Nanobody mutations at the CutA interface

The target is the divalent-cation tolerance protein CutA: MSDSNHDFCVVLTTTNDDENKHAIIKALLSKQLAACIQEIPMTSHYVWQEEVCHDSETLLVIKSKKSLYTLVEESIRELHNYEVPQIVQLDIAAGFQPYLSWIAANTLETQKH

The starting binder is a nanobody, numbered sequentially like the target rather than by an antibody scheme: QVQLVESGGGLAKPGGSLRLSCVATGTERKIYTMGWYRQAPGKDRELVAEIPRGGSTKYADSVKGRFTISRDDAKNAVYLQMSDLKSEDTAVYYCNIRLALLFPGDRSKNNYWGQGTRVTVSS

Predicted structure:
């Protein structure tokens, strides 16, 4: 198996809606686009009409492969209750190799060409 | 300006069928939730059915098995197929949409209602 630390990623997205959260989680796991998804309640702060505002959101920490990122992003975008949601990829620079191998084993195989 | 154009209401006999349609115009924003509500005279507006993008449809108990909601995102349309109509289904039916928020922290208006279409079920 050709697993290097640079083949893997974490994808981050946030939503303020529990139904949307569950739909995204179910879609990514059932399509094998993610091996594991952690959810973290959080408070987001931003500026709206020149005032600092805050909302409760949930952060999804999605464990996947870089080769699947485009499919992960598209699945999130299709379901998300925001037009321009946070969807960002963080490369895994180093990881415990049995864990990284587990991610590969529980996600779709990349196409060879 | 967001506009909801409803059609398909009217008079039906008990056991009959009607199909309601609603088309949203005036926005390029993604529509997250589409649905139908109804209000009989002297009563509060109540949910009939709603369908979020990629999520589970939701029906009022009184219409389960008789009504089917569907959506066509290419047309920004939502439909309500009403079958086995009963006199208690008589009401004004309102289309509702909730647009996707533009981005995290968007507080702009996103909830819109149609003018309503009357459904009357009587012998």
């Amino acid at each position: 198996m050709s697993d290097s630390n640079h083949d893997f990623c974490v994808v981050l997205t946030t939503t303020n809606d529990d139904e949307n959260k569950h739909a995204i989680i179910k879609a990514l796991l059932s399509k094998q686009l993610a091996a594991c998804i952690q959810e973290i309640p959080m408070t987001s702060h931003y500026v709206w009409q020149e005032e600092v505002c805050h909302d409760s959101e949930t952060l999804l920490v999605i464990k996947s492969k870089k080769s699947l990122y485009t499919l992960v992003e598209e699945s999130i975008r299709e379901l998300h209750n925001y037009e321009v949601p946070q969807i960002v990829q963080l490369d895994i620079a180093a990881g415990f190799q049995p864990y990284l191998s587990w991610i590969a084993a529980n996600t779709l195989e990349t196409q060879k060409h | 300006q967001v506009q909801l154009v409803e059609s398909g209401g009217g008079l039906a006999k008990p056991g009959g069928s009607l199909r309601l349609s609603c088309v949203a115009t005036g926005t390029e924003r993604k529509i997250y939730t589409m649905g139908w509500y109804r209000q009989a005279p002297g009563k509060d507006r109540e949910l009939v059915a709603e369908i979020p993008r990629g999520g589970s449809t939701k029906y009022a108990d009184s219409v389960k098995g008789r009504f089917t909601i569907s959506r066509d995102d290419a047309k920004n349309a939502v439909y309500l197929q009403m079958s086995d109509l009963k006199s208690e289904d008589t009401a004004v039916y309102y289309c509702n949409i909730r647009l996707a928020l533009l981005f995290p922290g968007d507080r702009s208006k996103n909830n819109y209602w149609g003018q309503g279409t009357r459904v009357t079920v009587s012998s």

Every structure and change in binding here is a computational prediction, and none is confirmed by measurement.

Step 1. Problem: The binder's CDR3 gets tyrosine in place of Gly105 and tryptophan in place of Arg107. Gly105 grazes the target's Tyr46, Trp48 and Asp55, while Arg107 lies against Trp48 and Cys53, hydrogen-bonds to the His54 backbone and forms a salt bridge with Asp55. What does this do to predicted affinity? Solution: It reduces it, and no reliable bound structure emerges. Crowding or the loss of the charge pair could be responsible. The starting design remains the current lead.

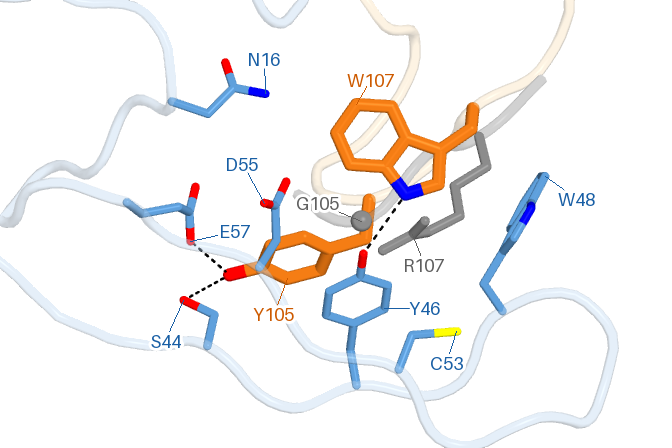
Tyrosine at binder position 105 and tryptophan at 107 near the target's Tyr46, Trp48 and Asp55, with old side chains gray, new ones orange and target residues blue. Here and below, any dashes link polar atoms that lie close in one sampled model; only those that persist from model to model count as bonds in the text.

Step 2. Problem: The binder gets lysine in place of Arg29 in CDR1 and glycine in place of Pro52 in CDR2. The originals only brush the target's Glu83 and Glu19, respectively. Does the pair help or harm predicted binding? Solution: It harms it, leaving the placement uncertain. Such light contacts explain little, though glycine may loosen a loop that proline holds in shape.

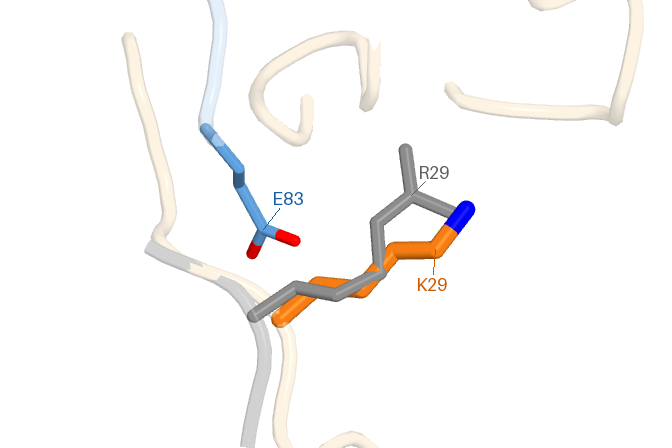
Lysine at binder position 29 with the target's Glu83.

Step 3. Problem: Take tyrosine in place of the binder's Ser108, a CDR3 residue resting on the target's Trp48. Is this predicted to strengthen or weaken binding? Solution: Neither; it stays about the same. Tyrosine also meets Trp48, but the binder's Arg107 loses touch with the target's Cys53. The larger ring apparently brings no net benefit, and serine stays.

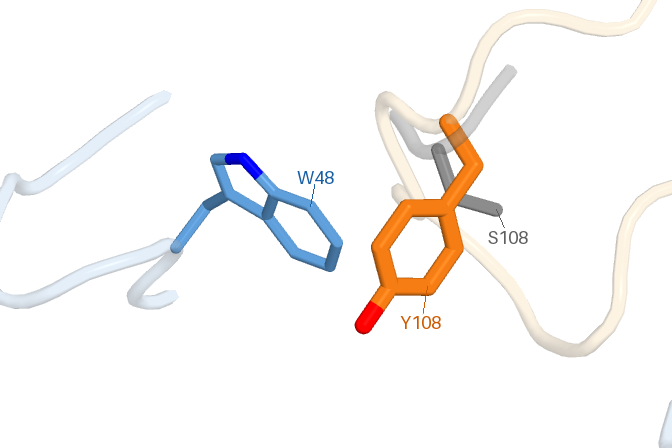
Tyrosine at binder position 108 with the target's Trp48.

Step 4. Problem: The binder gets arginine in place of Tyr32 and leucine in place of the salt-bridging Arg107. Tyr32, in CDR1, hydrogen-bonds to the target's Asn20 and nestles against Asn20, His80 and Asn81. What happens to modelled binding? Solution: It goes down sharply, with no dependable bound arrangement. Two well-connected side chains disappear together, so the blame cannot be divided.

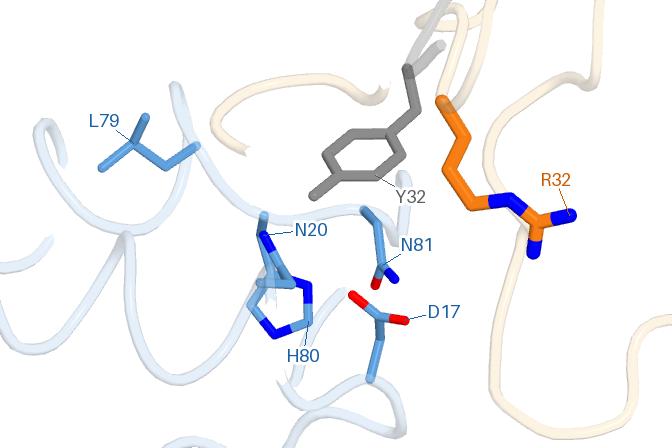
Arginine at binder position 32 near the target's Asn20, His80 and Asn81.

Step 5. Problem: Consider tryptophan in place of the binder's Pro104, which sits in CDR3 against the target's Tyr46 and Tyr82. Is predicted binding up, down or flat? Solution: Down, and the complex cannot be modelled with confidence. A broad, rigid indole may fit poorly where the compact proline meets these tyrosines.

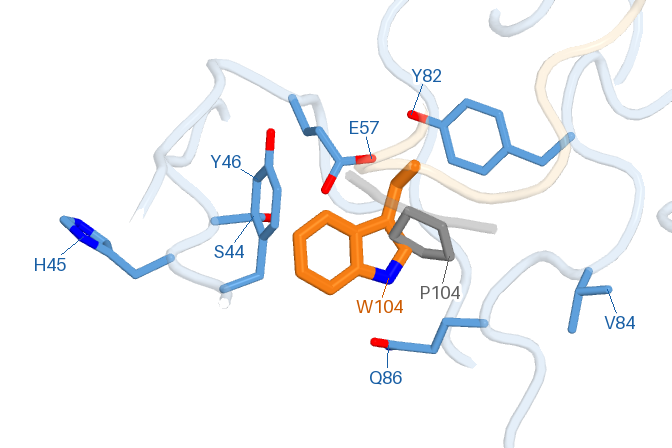
Tryptophan at binder position 104 near the target's Tyr46 and Tyr82.

Step 6. Problem: The binder gets lysine in place of Arg29, isoleucine in place of Gly54 and histidine in place of Leu102. Arg29 skims the target's Glu83, Gly54 in CDR2 skims Leu79, and Leu102 in CDR3 hydrogen-bonds backbone to backbone with Val84. Does predicted recognition improve? Solution: No, it worsens greatly, and no convincing placement is found. Branched isoleucine might strain CDR2, or polar histidine might suit Val84 poorly, but neither is tested alone.

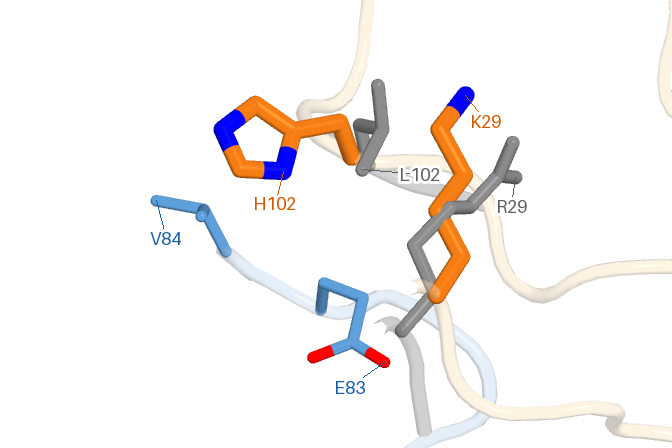
Histidine at binder position 102 and lysine at 29 with the target's Glu83 and Val84.

Step 7. Problem: The same binder positions, beside the target's Glu83, Leu79 and Val84, get threonine in place of Arg29, serine in place of Gly54 and phenylalanine in place of Leu102. What does this do to predicted affinity? Solution: It leaves it about level. Thr29 meets the target's Glu83, Ser54 hydrogen-bonds to Glu19, and Phe102 touches Trp48 and Val84 while keeping the backbone bond. The binder's Arg53 gains a salt bridge to the target's Glu78, but Arg107 loses its hold on the target's Trp48, Cys53 and His54. Gains and losses plausibly cancel, and nothing is adopted.

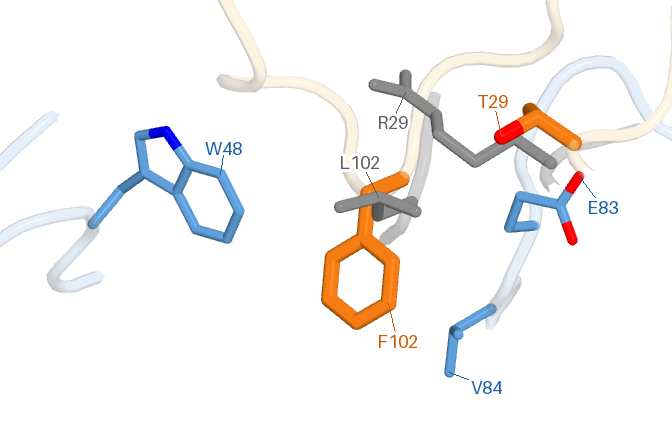
Phenylalanine at binder position 102 and threonine at 29 with the target's Trp48, Glu83 and Val84.

Step 8. Problem: Take methionine in place of the binder's Phe103, whose ring leans on the target's Trp48. Does this CDR3 mutation help or harm predicted binding? Solution: Neither, really. Methionine settles against the target's Val84, the binder's Asp106 takes up contact with Trp48, and its Leu102 adds a backbone bond to the target's Glu83. The loop seems able to compensate for the missing ring. Phenylalanine stays.

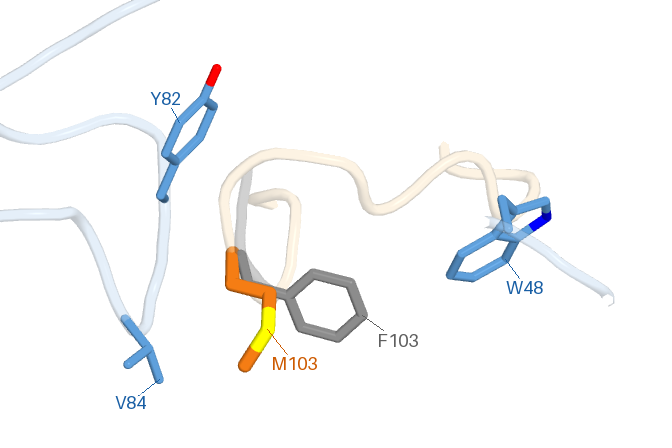
Methionine at binder position 103 with the target's Trp48, Tyr82 and Val84.

Step 9. Problem: The binder gets histidine in place of Tyr32, isoleucine in place of Leu101 and tryptophan in place of Arg107. Tyr32 bonds to the target's Asn20 and Arg107 to Asp55; Leu101, in CDR3, touches Tyr82 and pairs its backbone with those of Asn81 and Glu83. Is binding predicted to strengthen or weaken? Solution: To weaken greatly, without a trustworthy bound structure. Three anchoring positions change at once, so no single cause can be assigned.

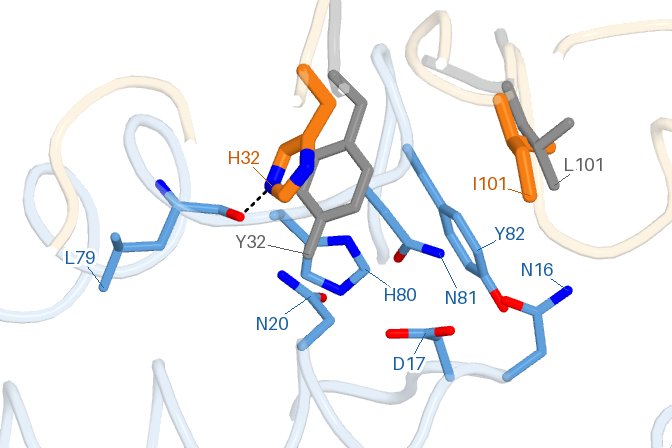
Histidine at binder position 32 and isoleucine at 101 near the target's Asn20, Asn81 and Tyr82.

Step 10. Problem: The binder gets tyrosine in place of Arg53 and phenylalanine in place of Leu102. Arg53, in CDR2, lightly touches the target's Glu78 and Leu79, and Leu102 bonds to the Val84 backbone. What happens to modelled binding? Solution: It falls steeply, and the binder's position is unresolved. Phe102 is tolerated in step 7, which points toward the loss of a positive charge near the target's Glu78, although the accompanying mutations differ.

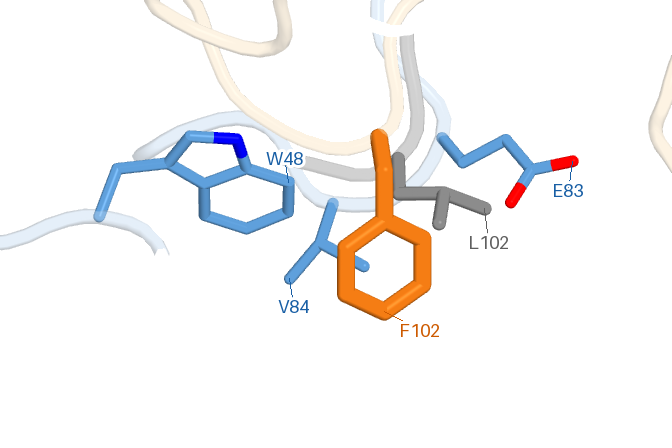
Phenylalanine at binder position 102 with the target's Trp48, Glu83 and Val84.

Step 11. Problem: Consider asparagine in place of the binder's Leu101, which lies along the target's Asn81, Tyr82 and Glu83. Is predicted binding up, down or flat? Solution: Flat. Asparagine keeps the backbone bonds and the Tyr82 contact, suggesting that this position works largely through its main chain and need not be hydrophobic. The current lead is unchanged.

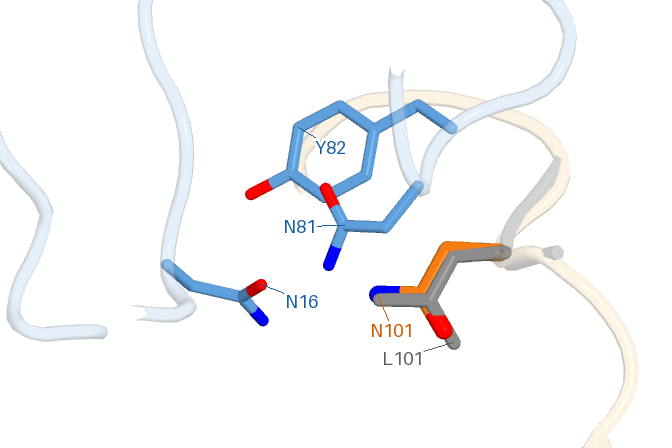
Asparagine at binder position 101 with the target's Asn16, Asn81 and Tyr82.

Step 12. Problem: Take methionine in place of the binder's Leu102, whose steady contact is the backbone bond to the target's Val84. Does predicted recognition improve? Solution: Yes, it improves. Methionine keeps that bond and also lies against the target's Glu83, probably because its flexible, unbranched chain can follow the glutamate's carbon stem. This variant becomes the current lead.

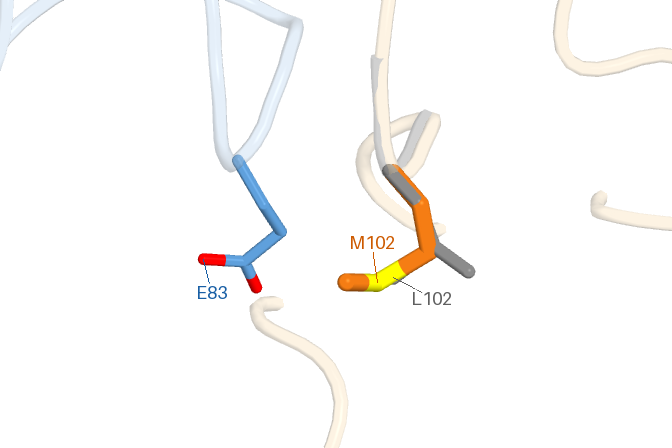
Methionine at binder position 102 with the target's Glu83.

Step 13. Problem: The binder gets isoleucine in place of Thr33, a CDR1 residue with no lasting target contact, and glutamine in place of Leu101, beside the target's Tyr82. What does this do to predicted affinity? Solution: It raises it. Gln101 keeps leucine's contacts and hydrogen-bonds to the target's Asn16, perhaps because it reaches farther than asparagine. The binder's Tyr32 now touches and bonds to the target's Asp17, and Lys30 bonds to the target's Tyr82 backbone. Ile33 makes no steady contact but could act indirectly, so the credit belongs to the pair. Both join the current lead.

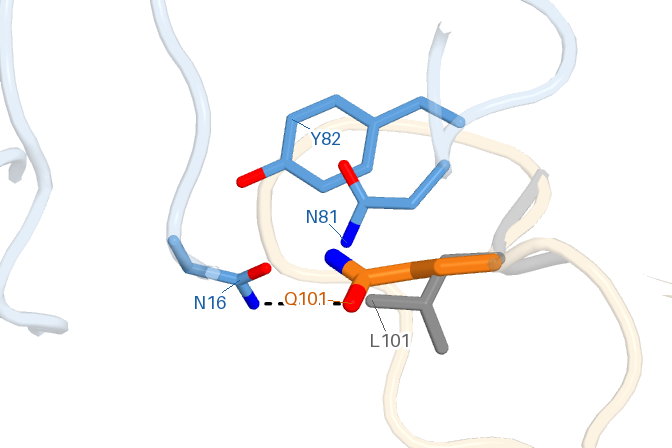
Glutamine at binder position 101 with the target's Asn16, Asn81 and Tyr82.

Step 14. Problem: Consider valine in place of the binder's Tyr32, which now rests among the target's Asp17, Asn20 and Asn81, hydrogen-bonding to Asp17 and the Asn20 backbone. Does this help or harm predicted binding? Solution: It harms it. Valine reaches only Asn81, and the binder's Ser56 and Arg107 lose contacts with the target's Glu19 and Cys53, respectively. This polar patch appears to need tyrosine's length and hydroxyl.

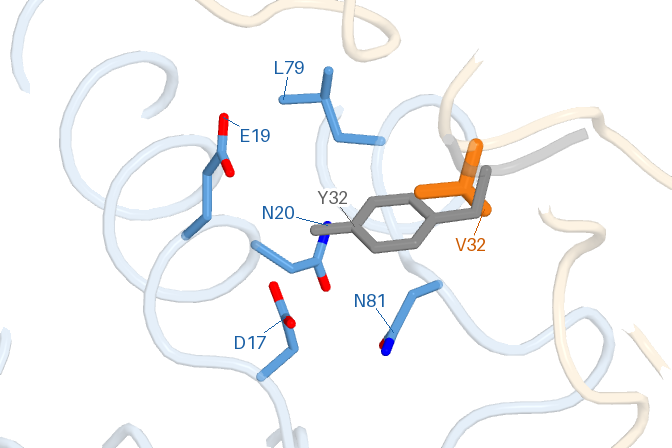
Valine at binder position 32 near the target's Asp17, Asn20 and Asn81.

Step 15. Problem: The binder gets lysine in place of Ser56, proline in place of Lys109 and serine in place of Asn111. Ser56, in CDR2, bonds through its backbone to the target's Glu19; the other two, in CDR3, have no steady target contact. Is binding predicted to strengthen or weaken? Solution: To strengthen. The contacts do not explain why: those at the mutated positions are unchanged, and the binder's Lys30 stops leaning on the target's Glu83. Lysine may favor the acidic surroundings, or proline may stiffen CDR3. All three enter the current lead.

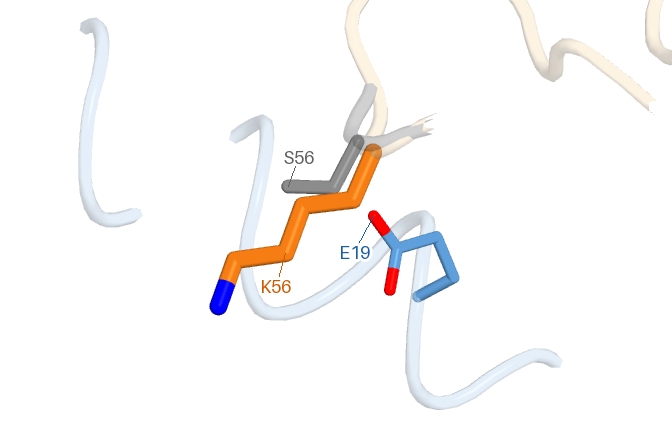
Lysine at binder position 56 with the target's Glu19.

Step 16. Problem: Take histidine in place of the binder's Gly55, a CDR2 residue just brushing the target's Glu19. What happens to modelled binding? Solution: It goes down. Histidine meets the target's helical Ala23, and the binder's Lys58 forms a salt bridge with Glu19, but Tyr32 loses its hydrogen bonds to the target's Asp17 and Asn20. The added bulk may shift the binder at the expense of more valuable contacts.

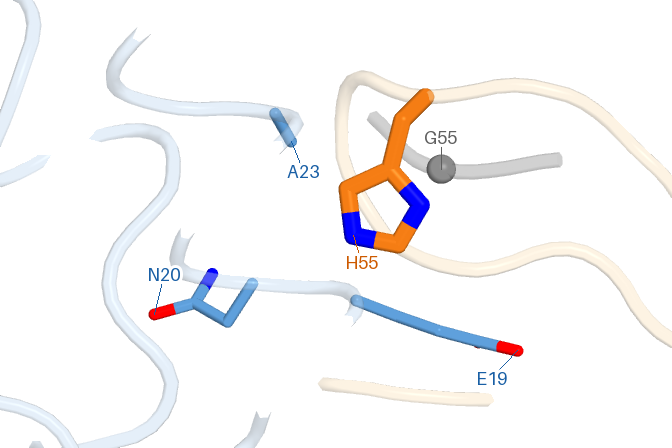
Histidine at binder position 55 with the target's Glu19, Asn20 and Ala23.

Step 17. Problem: Consider arginine in place of the binder's Pro104, which in the current lead rests on the target's Tyr82. Is predicted binding up, down or flat? Solution: Flat. Arginine fits against the target's Tyr46, Glu57 and Tyr82, forms a salt bridge with Glu57 and hydrogen-bonds to Thr14 and Gln86. The binder's Gln101 loses its bond to the target's Asn16, while Arg107 trades the target's His54 for Tyr46. A flexible chain seems to fit where tryptophan does not, but at an offsetting cost. Proline stays.

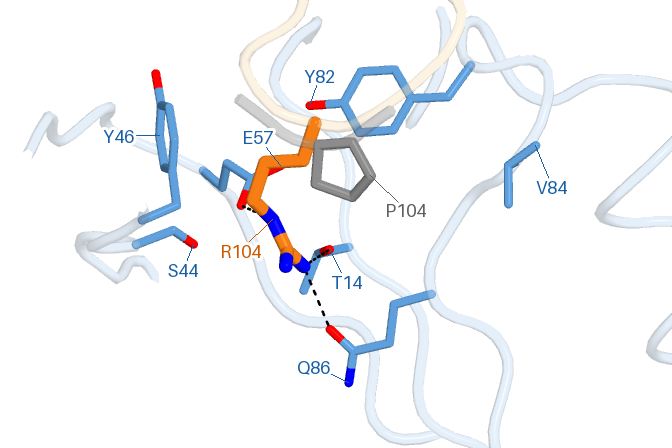
Arginine at binder position 104 among the target's Thr14, Tyr46, Glu57, Tyr82 and Gln86.

Step 18. Problem: The binder gets leucine in place of Arg29, which grazes the target's Glu83, and aspartate in place of Tyr32, which bonds to Asp17 and Asn20. Does predicted recognition improve? Solution: No, it worsens greatly. Leu29 touches the target's Glu83, but Asp32 retains only Asn81. Despite some gains elsewhere, the binder's Lys30 and Ala100 both lose the target's Tyr82. Losing tyrosine likely matters, as in step 14, and repulsion from the target's Asp17 may add to the damage.

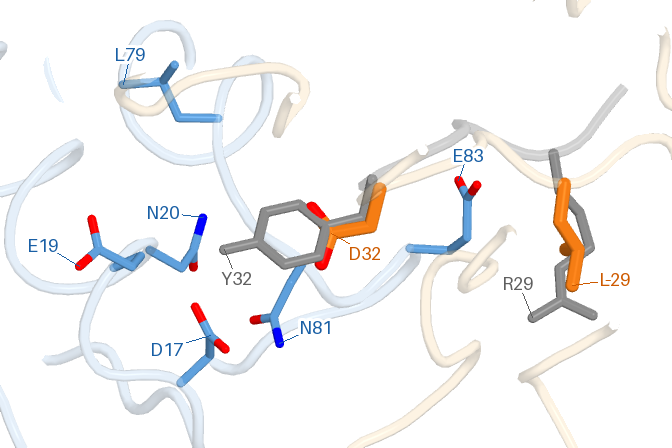
Aspartate at binder position 32 and leucine at 29 near the target's Asp17, Asn20, Asn81 and Glu83.

Step 19. Problem: Take methionine in place of the binder's Gly105, which lightly touches the target's Tyr46, Trp48 and Asp55. What does this do to predicted affinity? Solution: It reduces it. Methionine spreads over those residues plus Cys53 and His54, and the binder's Phe103 reaches Trp48. However, the binder's Arg107 loses the target's Trp48 and His54, and Gln101 loses the target's Asn16. A large side chain here probably competes with Arg107 for space, and glycine stays.

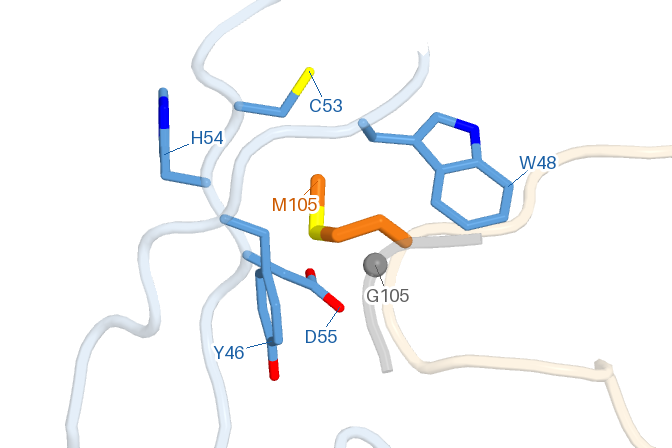
Methionine at binder position 105 with the target's Tyr46, Trp48, Cys53, His54 and Asp55.

The best design comes from step 15 and carries Ile33, Lys56, Gln101, Met102, Pro109 and Ser111. It is predicted to bind far better than the starting design, with moderate confidence in the modelled interface.

Its sequence is: QVQLVESGGGLAKPGGSLRLSCVATGTERKIYIMGWYRQAPGKDRELVAEIPRGGKTKYADSVKGRFTISRDDAKNAVYLQMSDLKSEDTAVYYCNIRLAQMFPGDRSPNSYWGQGTRVTVSS

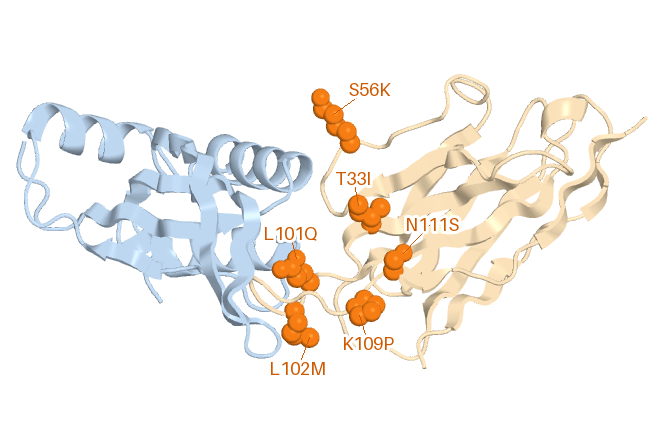
The whole final complex, with the target pale blue, the binder pale orange and side chains that differ from the start as orange spheres.

What does CutA want from a binder? The predictions favor a CDR3 whose backbone pairs with the target's loop from Asn81 to Val84, with flexible methionine at binder position 102 and, alongside Ile33, a glutamine at 101 that reaches the target's Asn16. In CDR1 they favor tyrosine at 32 for the target's Asp17 and Asn20, while Lys30, never varied, bonds to the target's backbone at Arg77, His80 and Tyr82. Positive residues appear to suit the acidic patches: the binder's Arg107 pairs with the target's Asp55, Arg98 with Asp17, and Lys56 lies by Glu19.

The predictions disfavor small or acidic replacements for the binder's Tyr32, tryptophan at 104 and bulk at Gly55 or Gly105. Replacing Arg107 also looks risky, though it is only tried in combination. Added contacts tend to bring no predicted gain when they displace the binder's Tyr32 or Arg107.